# Designing a minibinder against a class I SAM-dependent methyltransferase

The target was a class I SAM-dependent methyltransferase from an Actinomycetes bacterium.

Target sequence: MDYSARWRQTFGEVDPARTARELAFLTRVLPLPEFGCVLDVPCGNGRHMHGMAAAGYRVRGVDLDARSVAQAGPGAETGDMRSLDGLAGTFDALINMWASFGFFDASTNRRVLEQFARRLRTRGRLVLDVYDPAFFESRQGTRENRGVRDTKIVRESRLHTVLDYGDGDHDLLEWQLYTPEELIAESAACGLRSLLECAAFDEAIPPRGEHPRMQLVLERADEADSRSSYSDATAETRSRRSGS

Starting binder: MIVYAFHKDADGNVYAAREEDGDFYFELIPGQDYDDLVEAQLDSDDENSTNYWVDTDDFEIVIHIDGEDLSVEEIVSIIRKARDGAKEAVEELR

Predicted complex (target, then binder):
Amino acid sequence: MDYSARWRQTFGEVDPARTARELAFLTRVLPLPEFGCVLDVPCGNGRHMHGMAAAGYRVRGVDLDARSVAQAGPGAETGDMRSLDGLAGTFDALINMWASFGFFDASTNRRVLEQFARRLRTRGRLVLDVYDPAFFESRQGTRENRGVRDTKIVRESRLHTVLDYGDGDHDLLEWQLYTPEELIAESAACGLRSLLECAAFDEAIPPRGEHPRMQLVLERADEADSRSSYSDATAETRSRRSGS
Amino acid sequence: MIVYAFHKDADGNVYAAREEDGDFYFELIPGQDYDDLVEAQLDSDDENSTNYWVDTDDFEIVIHIDGEDLSVEEIVSIIRKARDGAKEAVEELR
């Protein structure tokens, strides 16, 4: 699923103070020099890419929208988070910001996490900024924002969003919602161990439904750690004997 | 399917919904406290119902829908009709 041109026109500009708070968090959980090479997926118009580059990171970006890629500038390229095999090399970190994860069905979302894991070096980090289901489960209905009626319905662990722009134009958007525990389990199935679950871009605030988004910081495990965290003992024994 | 809604305008007036032919009409309830009314409804809810909220600058609605078999599209339509009915009620008091 891709955002409409109308959506980008309406919501695509983000308050600089919000971006600054997000960048401060990213620099704390991705300390230099260990996490200097970063992939931003999807990068949008490059707001995180530009801020992290100014802080000394080497940042590349991927986005489906060619217009956003042009705005992001050098280091950004058109691509799809469902298929990142065309990118050369691995990264110290990957960031997936502004509720960009969960757009697909459950099996496709799992493949996206696998793509993210494959782009990370051993002990590389993934930062996810996703919707917190507890926030939306208690706050279903309509809010009017920027002249847009934004209706959110939670059904069968999916967030349904109907955006009515007031002139007959509308958007229908849908996300799979994951509790922190569910997202930790899905990530572990892809070899990603959770280091931190928080809200409000603040390591001290747990994700308890008081904020619409939560953040997970995950680490690509070493091969031995990955087997220990998510394979059975029989699979571990077989791998050791093969000597790969 | 059981649908009802309450409405509180910016002046603190409280309304109850009356449904007629699929449309909502809001009737003033003199002397009623909105939070007390909503709390009483929430205390009587069964496990098969969900509350939906409409927040605008001019009014707030809570809509109680007892209908797990409704589609998302049907729920959105109910919310839209209730919102439109509440807006009309507020404008008529002007």
């Amino acid at each position: 699923m891709d955002y409409s041109a109308r959506w980008r026109q309406t919501f695509g500009e983000v308050d600089p103070a919000r971006t600054a708070r997000e960048l401060a968090f990213l620099t704390r959980v991705l300390p230099l020099p260990e996490f200097g090479c970063v992939l931003d997926v999807p990068c949008g118009n490059g707001r995180h890419m530009h801020g992290m580059a100014a802080a000394g990171y080497r940042v590349r970006g991927v986005d489906l929208d060619a217009r956003s890629v042009a705005q992001a500038g050098p280091g950004a390229e058109t691509g799809d988070m469902r298929s990142l095999d065309g990118l050369a090399g691995t990264f110290d970190a990957l960031i997936n910001m502004w509720a960009s994860f969960g757009f697909f069905d459950a099996s496709t979302n799992r493949r996206v996490l696998e793509q993210f894991a494959r782009r990370l070096r051993t002990r590389g980090r993934l930062v996810l900024d996703v919707y917190d289901p507890a926030f939306f489960e208690s706050r279903q209905g309509t809010r009017e924002n920027r002249g847009v009626r934004d209706t959110k319905i939670v059904r069968e662990s999916r967030l349904h969003t109907v955006l009515d722009y007031g002139d007959g134009d509308h958007d229908l958007l849908e996300w799979q919602l994951y509790t922190p525990e569910e997202l930790i389990a899905e990530s572990a199935a892809c070899g990603l161990r959770s280091l931190l679950e928080c809200a409000a871009f603040d390591e001290a605030i747990p994700p308890r439904g008081e904020h619409p988004r939560m953040q997970l910081v995950l680490e690509r495990a070493d091969e031995a750690d990955s087997r220990s965290s998510y394979s059975d003992a029989t699979a571990e024994t077989r791998s050791r004997r093969s000597g790969s | 399917m059981i649908v009802y809604a309450f409405h509180k305008d910016a002046d603190g007036n409280v309304y109850a919904a009356r449904e007629e032919d699929g449309d909502f009409y809001f009737e003033l309830i003199p002397g009623q406290d909105y939070d007390d009314l909503v709390e009483a409804q929430l205390d009587s809810d069964d496990e098969n119902s969900t509350n939906y909220w409409v927040d605008t600058d001019d009014f707030e609605i809570v809509i109680h829908i007892d209908g797990e078999d409704l589609s998302v599209e049907e729920i959105v339509s109910i919310i839209r009709k209730a919102r439109d009915g509440a807006k009309e009620a507020v404008e008529e008091l002007r």

Nothing here was measured: every structure and every effect on binding is a computed prediction.

## Mutant 1: p.Thr56Ser, p.Ile79Trp, p.Arg83Gln

This mutant badly underperformed the starting design in silico and could not be reliably placed on the target. The binder's loop residue Thr56 had rested against target Glu144, while Arg83, in helix 2, had formed a salt bridge with it. Ile79 had only grazed target Gly141, Thr142, Thr151 and Ile153. Tryptophan may have been too bulky there, though the other changes could share the blame.

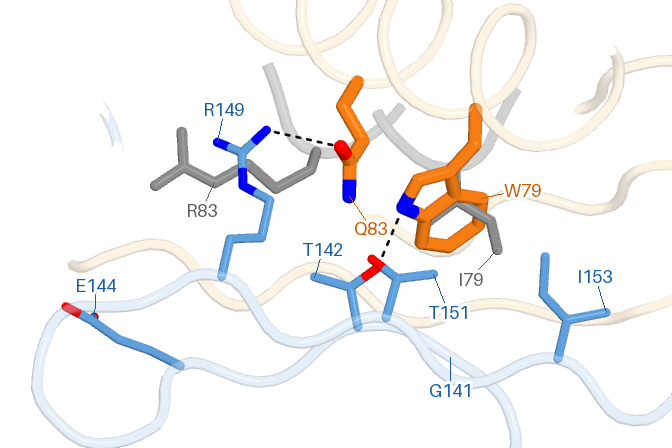
Binder changes p.Ile79Trp and p.Arg83Gln (old side chains gray, new ones orange) beside target Thr142, Glu144, Arg149 and Ile153 (blue). These views use one predicted model apiece and draw its polar contacts as dashes; a bond that most other predictions lack is treated as absent in the text.

## Mutant 2: p.Asp55Asn, p.Val72Gln

The pair was predicted to be severely damaging, leaving no dependable binding mode. Binder Asp55, in strand 4, had paired with target Thr142 through the backbone, which asparagine could also do. Val72, in helix 2, had sat against target Ile153 and His160, a largely nonpolar contact that polar glutamine might suit poorly.

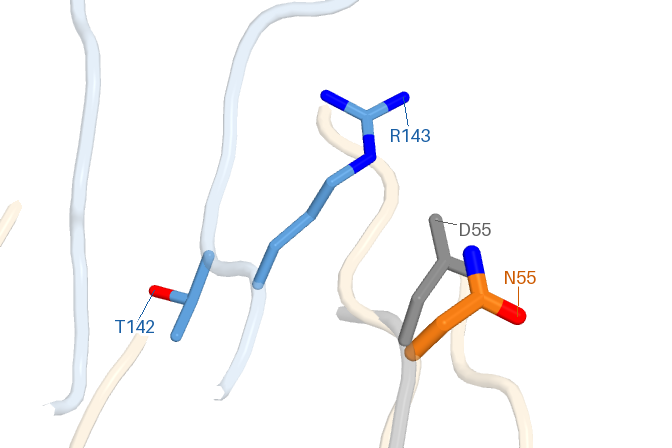
p.Asp55Asn laid onto the earlier pose, near target Thr142 and Arg143.

## Mutant 3: p.Tyr52Arg, p.Val72Met, p.Arg80Ser

Predicted binding was sharply reduced, and the placement was again uncertain. Binder Tyr52, in strand 4, had lain against target Gln140 and Ile153, and arginine replaced its flat ring with a flexible, charged chain. The helix changes lengthened Val72 and removed a positive charge near target Arg149, but their separate effects were unknown.

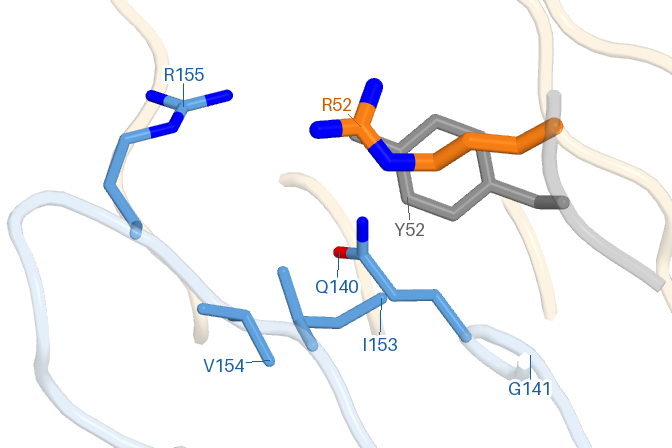
p.Tyr52Arg laid onto the earlier pose, near target Gln140, Ile153 and Arg155.

## Mutant 4: p.Val72Met, p.Arg83Ala

These changes gave a predicted loss. Binder Met72 kept valine's contacts with target Ile153 and His160, so methionine alone probably did not explain the previous mutant's collapse. Ala83 gave up the salt bridge to target Glu144 and hardly reached Arg149, against which arginine had packed. That seemed the likelier cost, even though binder Trp53 gained contact with target Arg143 and binder Arg80 no longer sat close to Arg149.

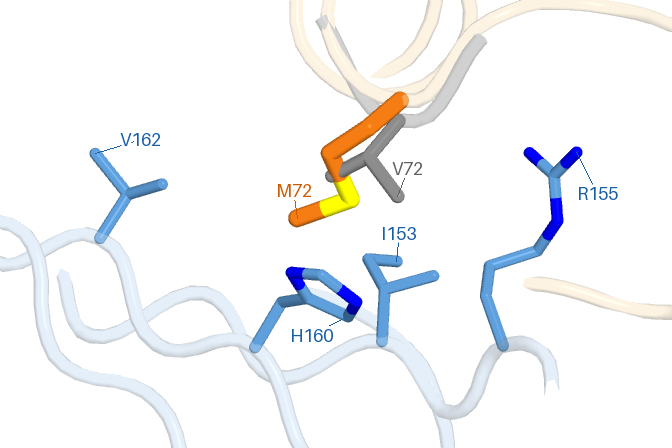
p.Val72Met beside target Ile153, Arg155, His160 and Val162.

## Mutant 5: p.Ala40Glu, p.Ala82Val

This mutant outperformed the starting design in silico and became the working design. Neither binder position, 40 in helix 1 or 82 in helix 2, touched the target consistently before or after, so the contacts did not explain the gain.

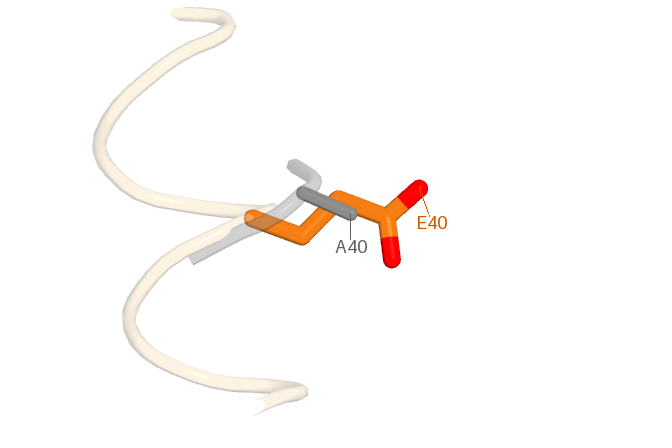
p.Ala40Glu, with no target residue close enough to draw.

## Mutant 6: p.Val76Thr, p.Arg80Ser, p.Arg83Leu

The combination was predicted to be beneficial, and all three helix 2 changes were carried forward. Binder Thr76 kept valine's contact with target Val162 and added Thr151. Ser80 made a backbone hydrogen bond to target Arg149, which Arg80 had only brushed. Leu83 still packed against Arg149, now without a competing positive charge.

Binder Thr56 lost touch with target Glu144, but Lys87 took over the salt bridge from Arg83, at the price of sitting near Arg149. Less positive charge around Arg149, with packing preserved, was a plausible reason for the gain, although no change was tested alone.

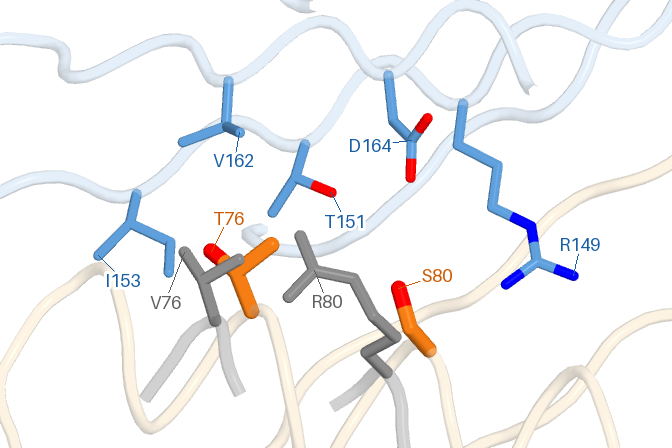
p.Val76Thr and p.Arg80Ser beside target Arg149, Thr151 and Val162.

## Mutant 7: p.Gln32Glu, p.Thr50Gln

Predicted binding was essentially unchanged, and the working design stayed as it was. Binder loop position 32 had no lasting target contact with either side chain. Position 50, in strand 4, only skimmed target Gln140 as threonine or glutamine.

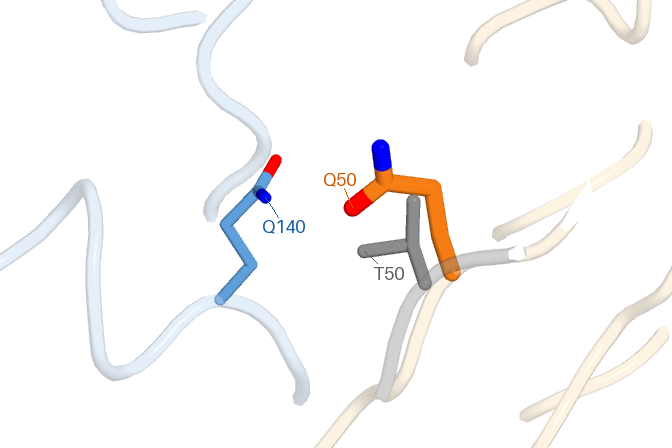
p.Thr50Gln beside target Gln140.

## Mutant 8: p.Tyr52Thr, p.Ile79Phe

A large predicted loss followed, with no trustworthy model of the complex. Threonine was probably too short to reproduce binder Tyr52's contact with target Gln140. Phenylalanine, like tryptophan earlier, put a ring at binder position 79 and may have crowded target Gly141, Thr142 and Thr151. Either change could have been responsible.

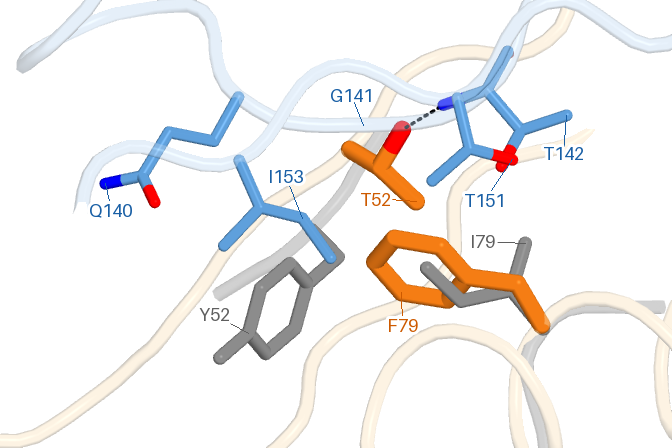
p.Tyr52Thr and p.Ile79Phe beside target Gln140, Gly141, Thr142 and Thr151.

## Mutant 9: p.Ile2Thr, p.Glu27Asp, p.Ala89Leu

These changes were predicted to be neutral and were not kept. The binder positions lay in strand 1, strand 3 and helix 2, respectively, and none engaged the target steadily in either form.

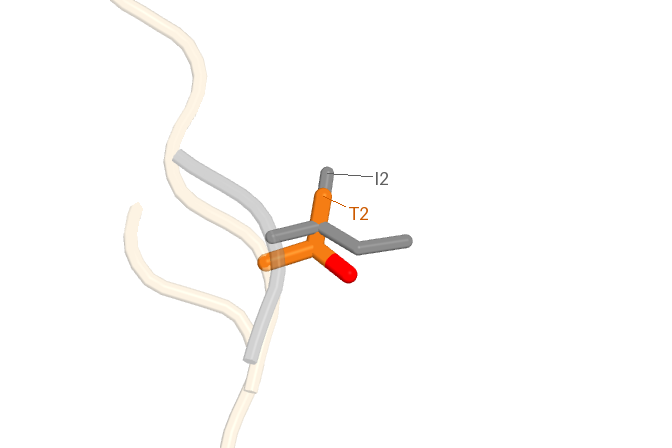
p.Ile2Thr, with no target residue within drawing range.

## Mutant 10: p.Leu83Asp, p.Lys87Gly

The mutant underperformed the working design by a wide margin in silico. Binder Asp83 formed a salt bridge with target Arg149 in place of leucine's packing, but Gly87 lost the bridge to Glu144. Binder Thr76 also let go of target Thr151, and Ser80 lost its hydrogen bond to Arg149. Glycine tends to destabilize helices, so helix 2 may have loosened. The new charge pair apparently could not compensate.

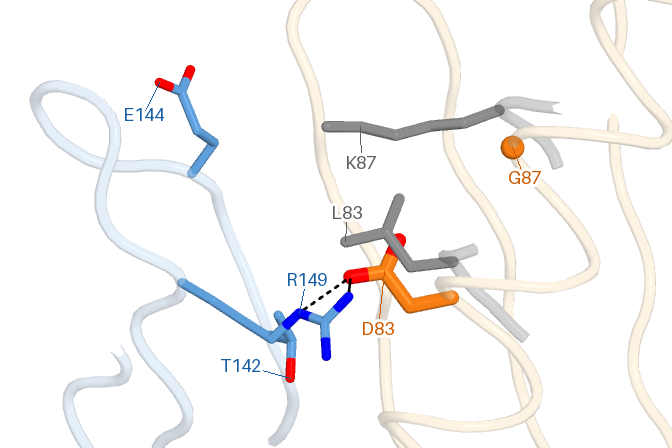
p.Leu83Asp and p.Lys87Gly beside target Thr142, Glu144 and Arg149.

## Mutant 11: p.Asp55Lys, p.Leu70Met

The pair was predicted to be deleterious. In the working design, binder Asp55 and Glu60 both formed salt bridges with target Arg139. With Lys55 these disappeared, as might be expected from reversing a charge next to an arginine, although backbone pairing with target Thr142 and Glu144 survived. Binder Met70 kept the loop's backbone hydrogen bond to target Arg155, while Ser80 lost its bond to Arg149.

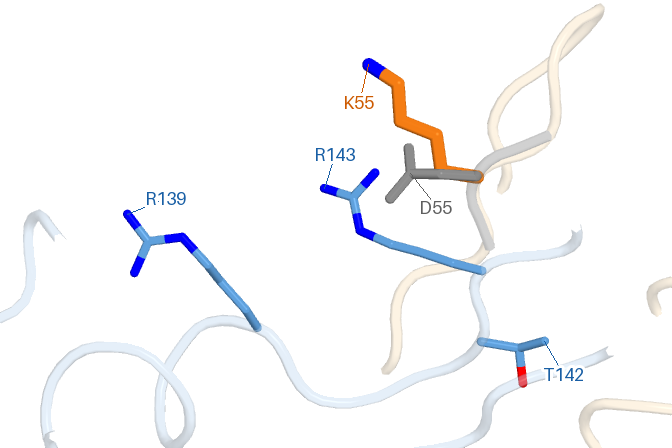
p.Asp55Lys beside target Arg139, Thr142 and Arg143.

## Mutant 12: p.Asp55Arg, p.Ile75Leu, p.Leu83Trp

Predicted binding was reduced. As with lysine, arginine at binder position 55 left target Arg139 without its salt bridges, and this time backbone pairing with Glu144 went too. Binder Leu75 met target Ile153 just as isoleucine had. Trp83 spread across target Thr142, Arg143, Glu144 and Arg149, but binder Lys87 lost its bridge to Glu144. The broader packing seemingly did not repay the lost polar interactions.

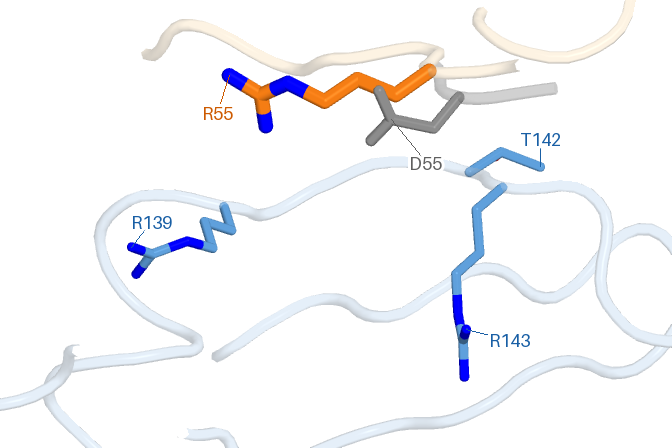
p.Asp55Arg beside target Arg139, Thr142 and Arg143.

## Mutant 13: p.Asn51Leu, p.Tyr52Arg, p.Asp84Tyr

This set was predicted to be highly damaging and yielded no convincing docked arrangement. Binder Asn51 had made only glancing contact with target Gln140. The other changes probably mattered more, since they removed the Tyr52 ring from Gln140 and the Asp84 charge that had paired with target Arg149.

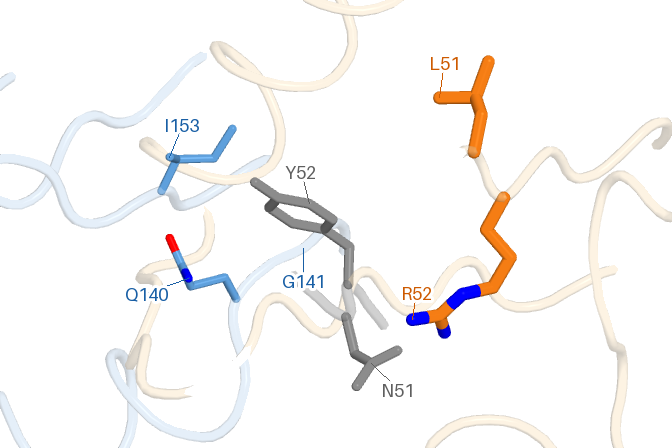
p.Tyr52Arg and p.Asn51Leu laid onto the earlier pose, near target Gln140, Gly141 and Ile153.

## Mutant 14: p.Tyr52Gln, p.Glu60Asn, p.Lys87Phe

The result was a steep predicted loss, with the binder's position unresolved. Besides dropping the Tyr52 ring, the mutant neutralized binder Glu60, the strand 5 partner of target Arg139, and Lys87, the partner of target Glu144. Every mutant lacking Tyr52 had lost its reliable placement, though each carried other changes too.

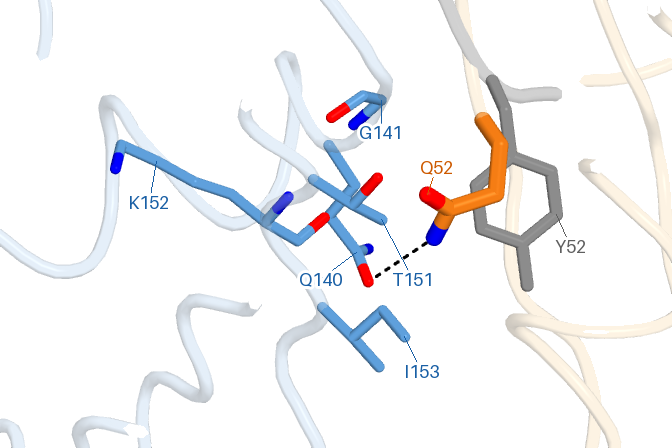
p.Tyr52Gln beside target Gln140, Gly141 and Ile153.

## Mutant 15: p.His7Lys, p.Leu70Ile

These changes were predicted to be advantageous, and both were kept. Binder position 7, in strand 1, had no steady target contact either way, and Ile70 made the same backbone hydrogen bond to target Arg155 as leucine. The contacts offered no explanation for the improvement.

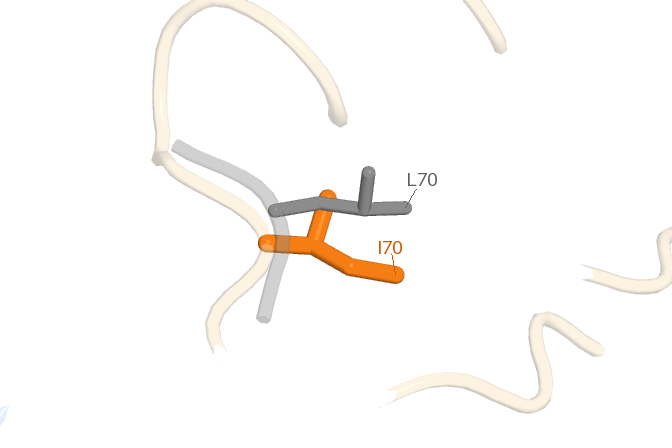
p.Leu70Ile, with no target residue near enough to show.

## The best design and what the predictions favor

Mutant 15 was the best design overall. It combined p.His7Lys, p.Ala40Glu, p.Leu70Ile, p.Val76Thr, p.Arg80Ser, p.Ala82Val and p.Arg83Leu, had a confidently modelled interface, and far outperformed the starting design in silico.

Final binder: MIVYAFKKDADGNVYAAREEDGDFYFELIPGQDYDDLVEEQLDSDDENSTNYWVDTDDFEIVIHIDGEDISVEEITSIISKVLDGAKEAVEELR

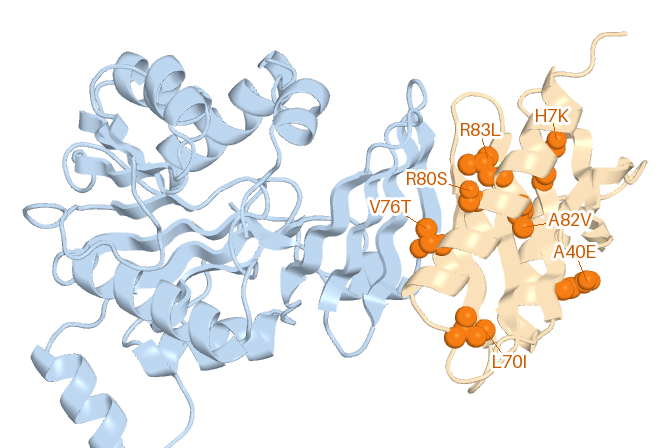
The final complex, with the target pale blue, the binder pale orange and side chains that differ from the start as orange spheres.

The predictions favor a binder whose strand 4 pairs, through the backbones of Trp53 and Asp55, with target Gln140, Thr142 and Glu144. They favor keeping aromatic Tyr52 against target Gln140 and Ile153, and acidic side chains at binder positions 55 and 60 for target Arg139. Binder position 70 bonds to target Arg155 through the backbone, with several nonpolar side chains able to preserve that contact.

Along binder helix 2, modest side chains such as Val72, Ile75 and Thr76 suit the target patch of Thr151, Ile153, His160 and Val162. Target Arg149 appears best served by small, polar Ser80, nonpolar Leu83 and acidic Asp84, with binder Lys87 supplying the positive charge for target Glu144.

Because changes always came in groups, the warnings are inferences. The predictions argue against replacing the binder's Tyr52 and against a positive charge at 55, glutamine at 72, an aromatic ring at 79, alanine or aspartate at 83, or the loss of lysine at 87.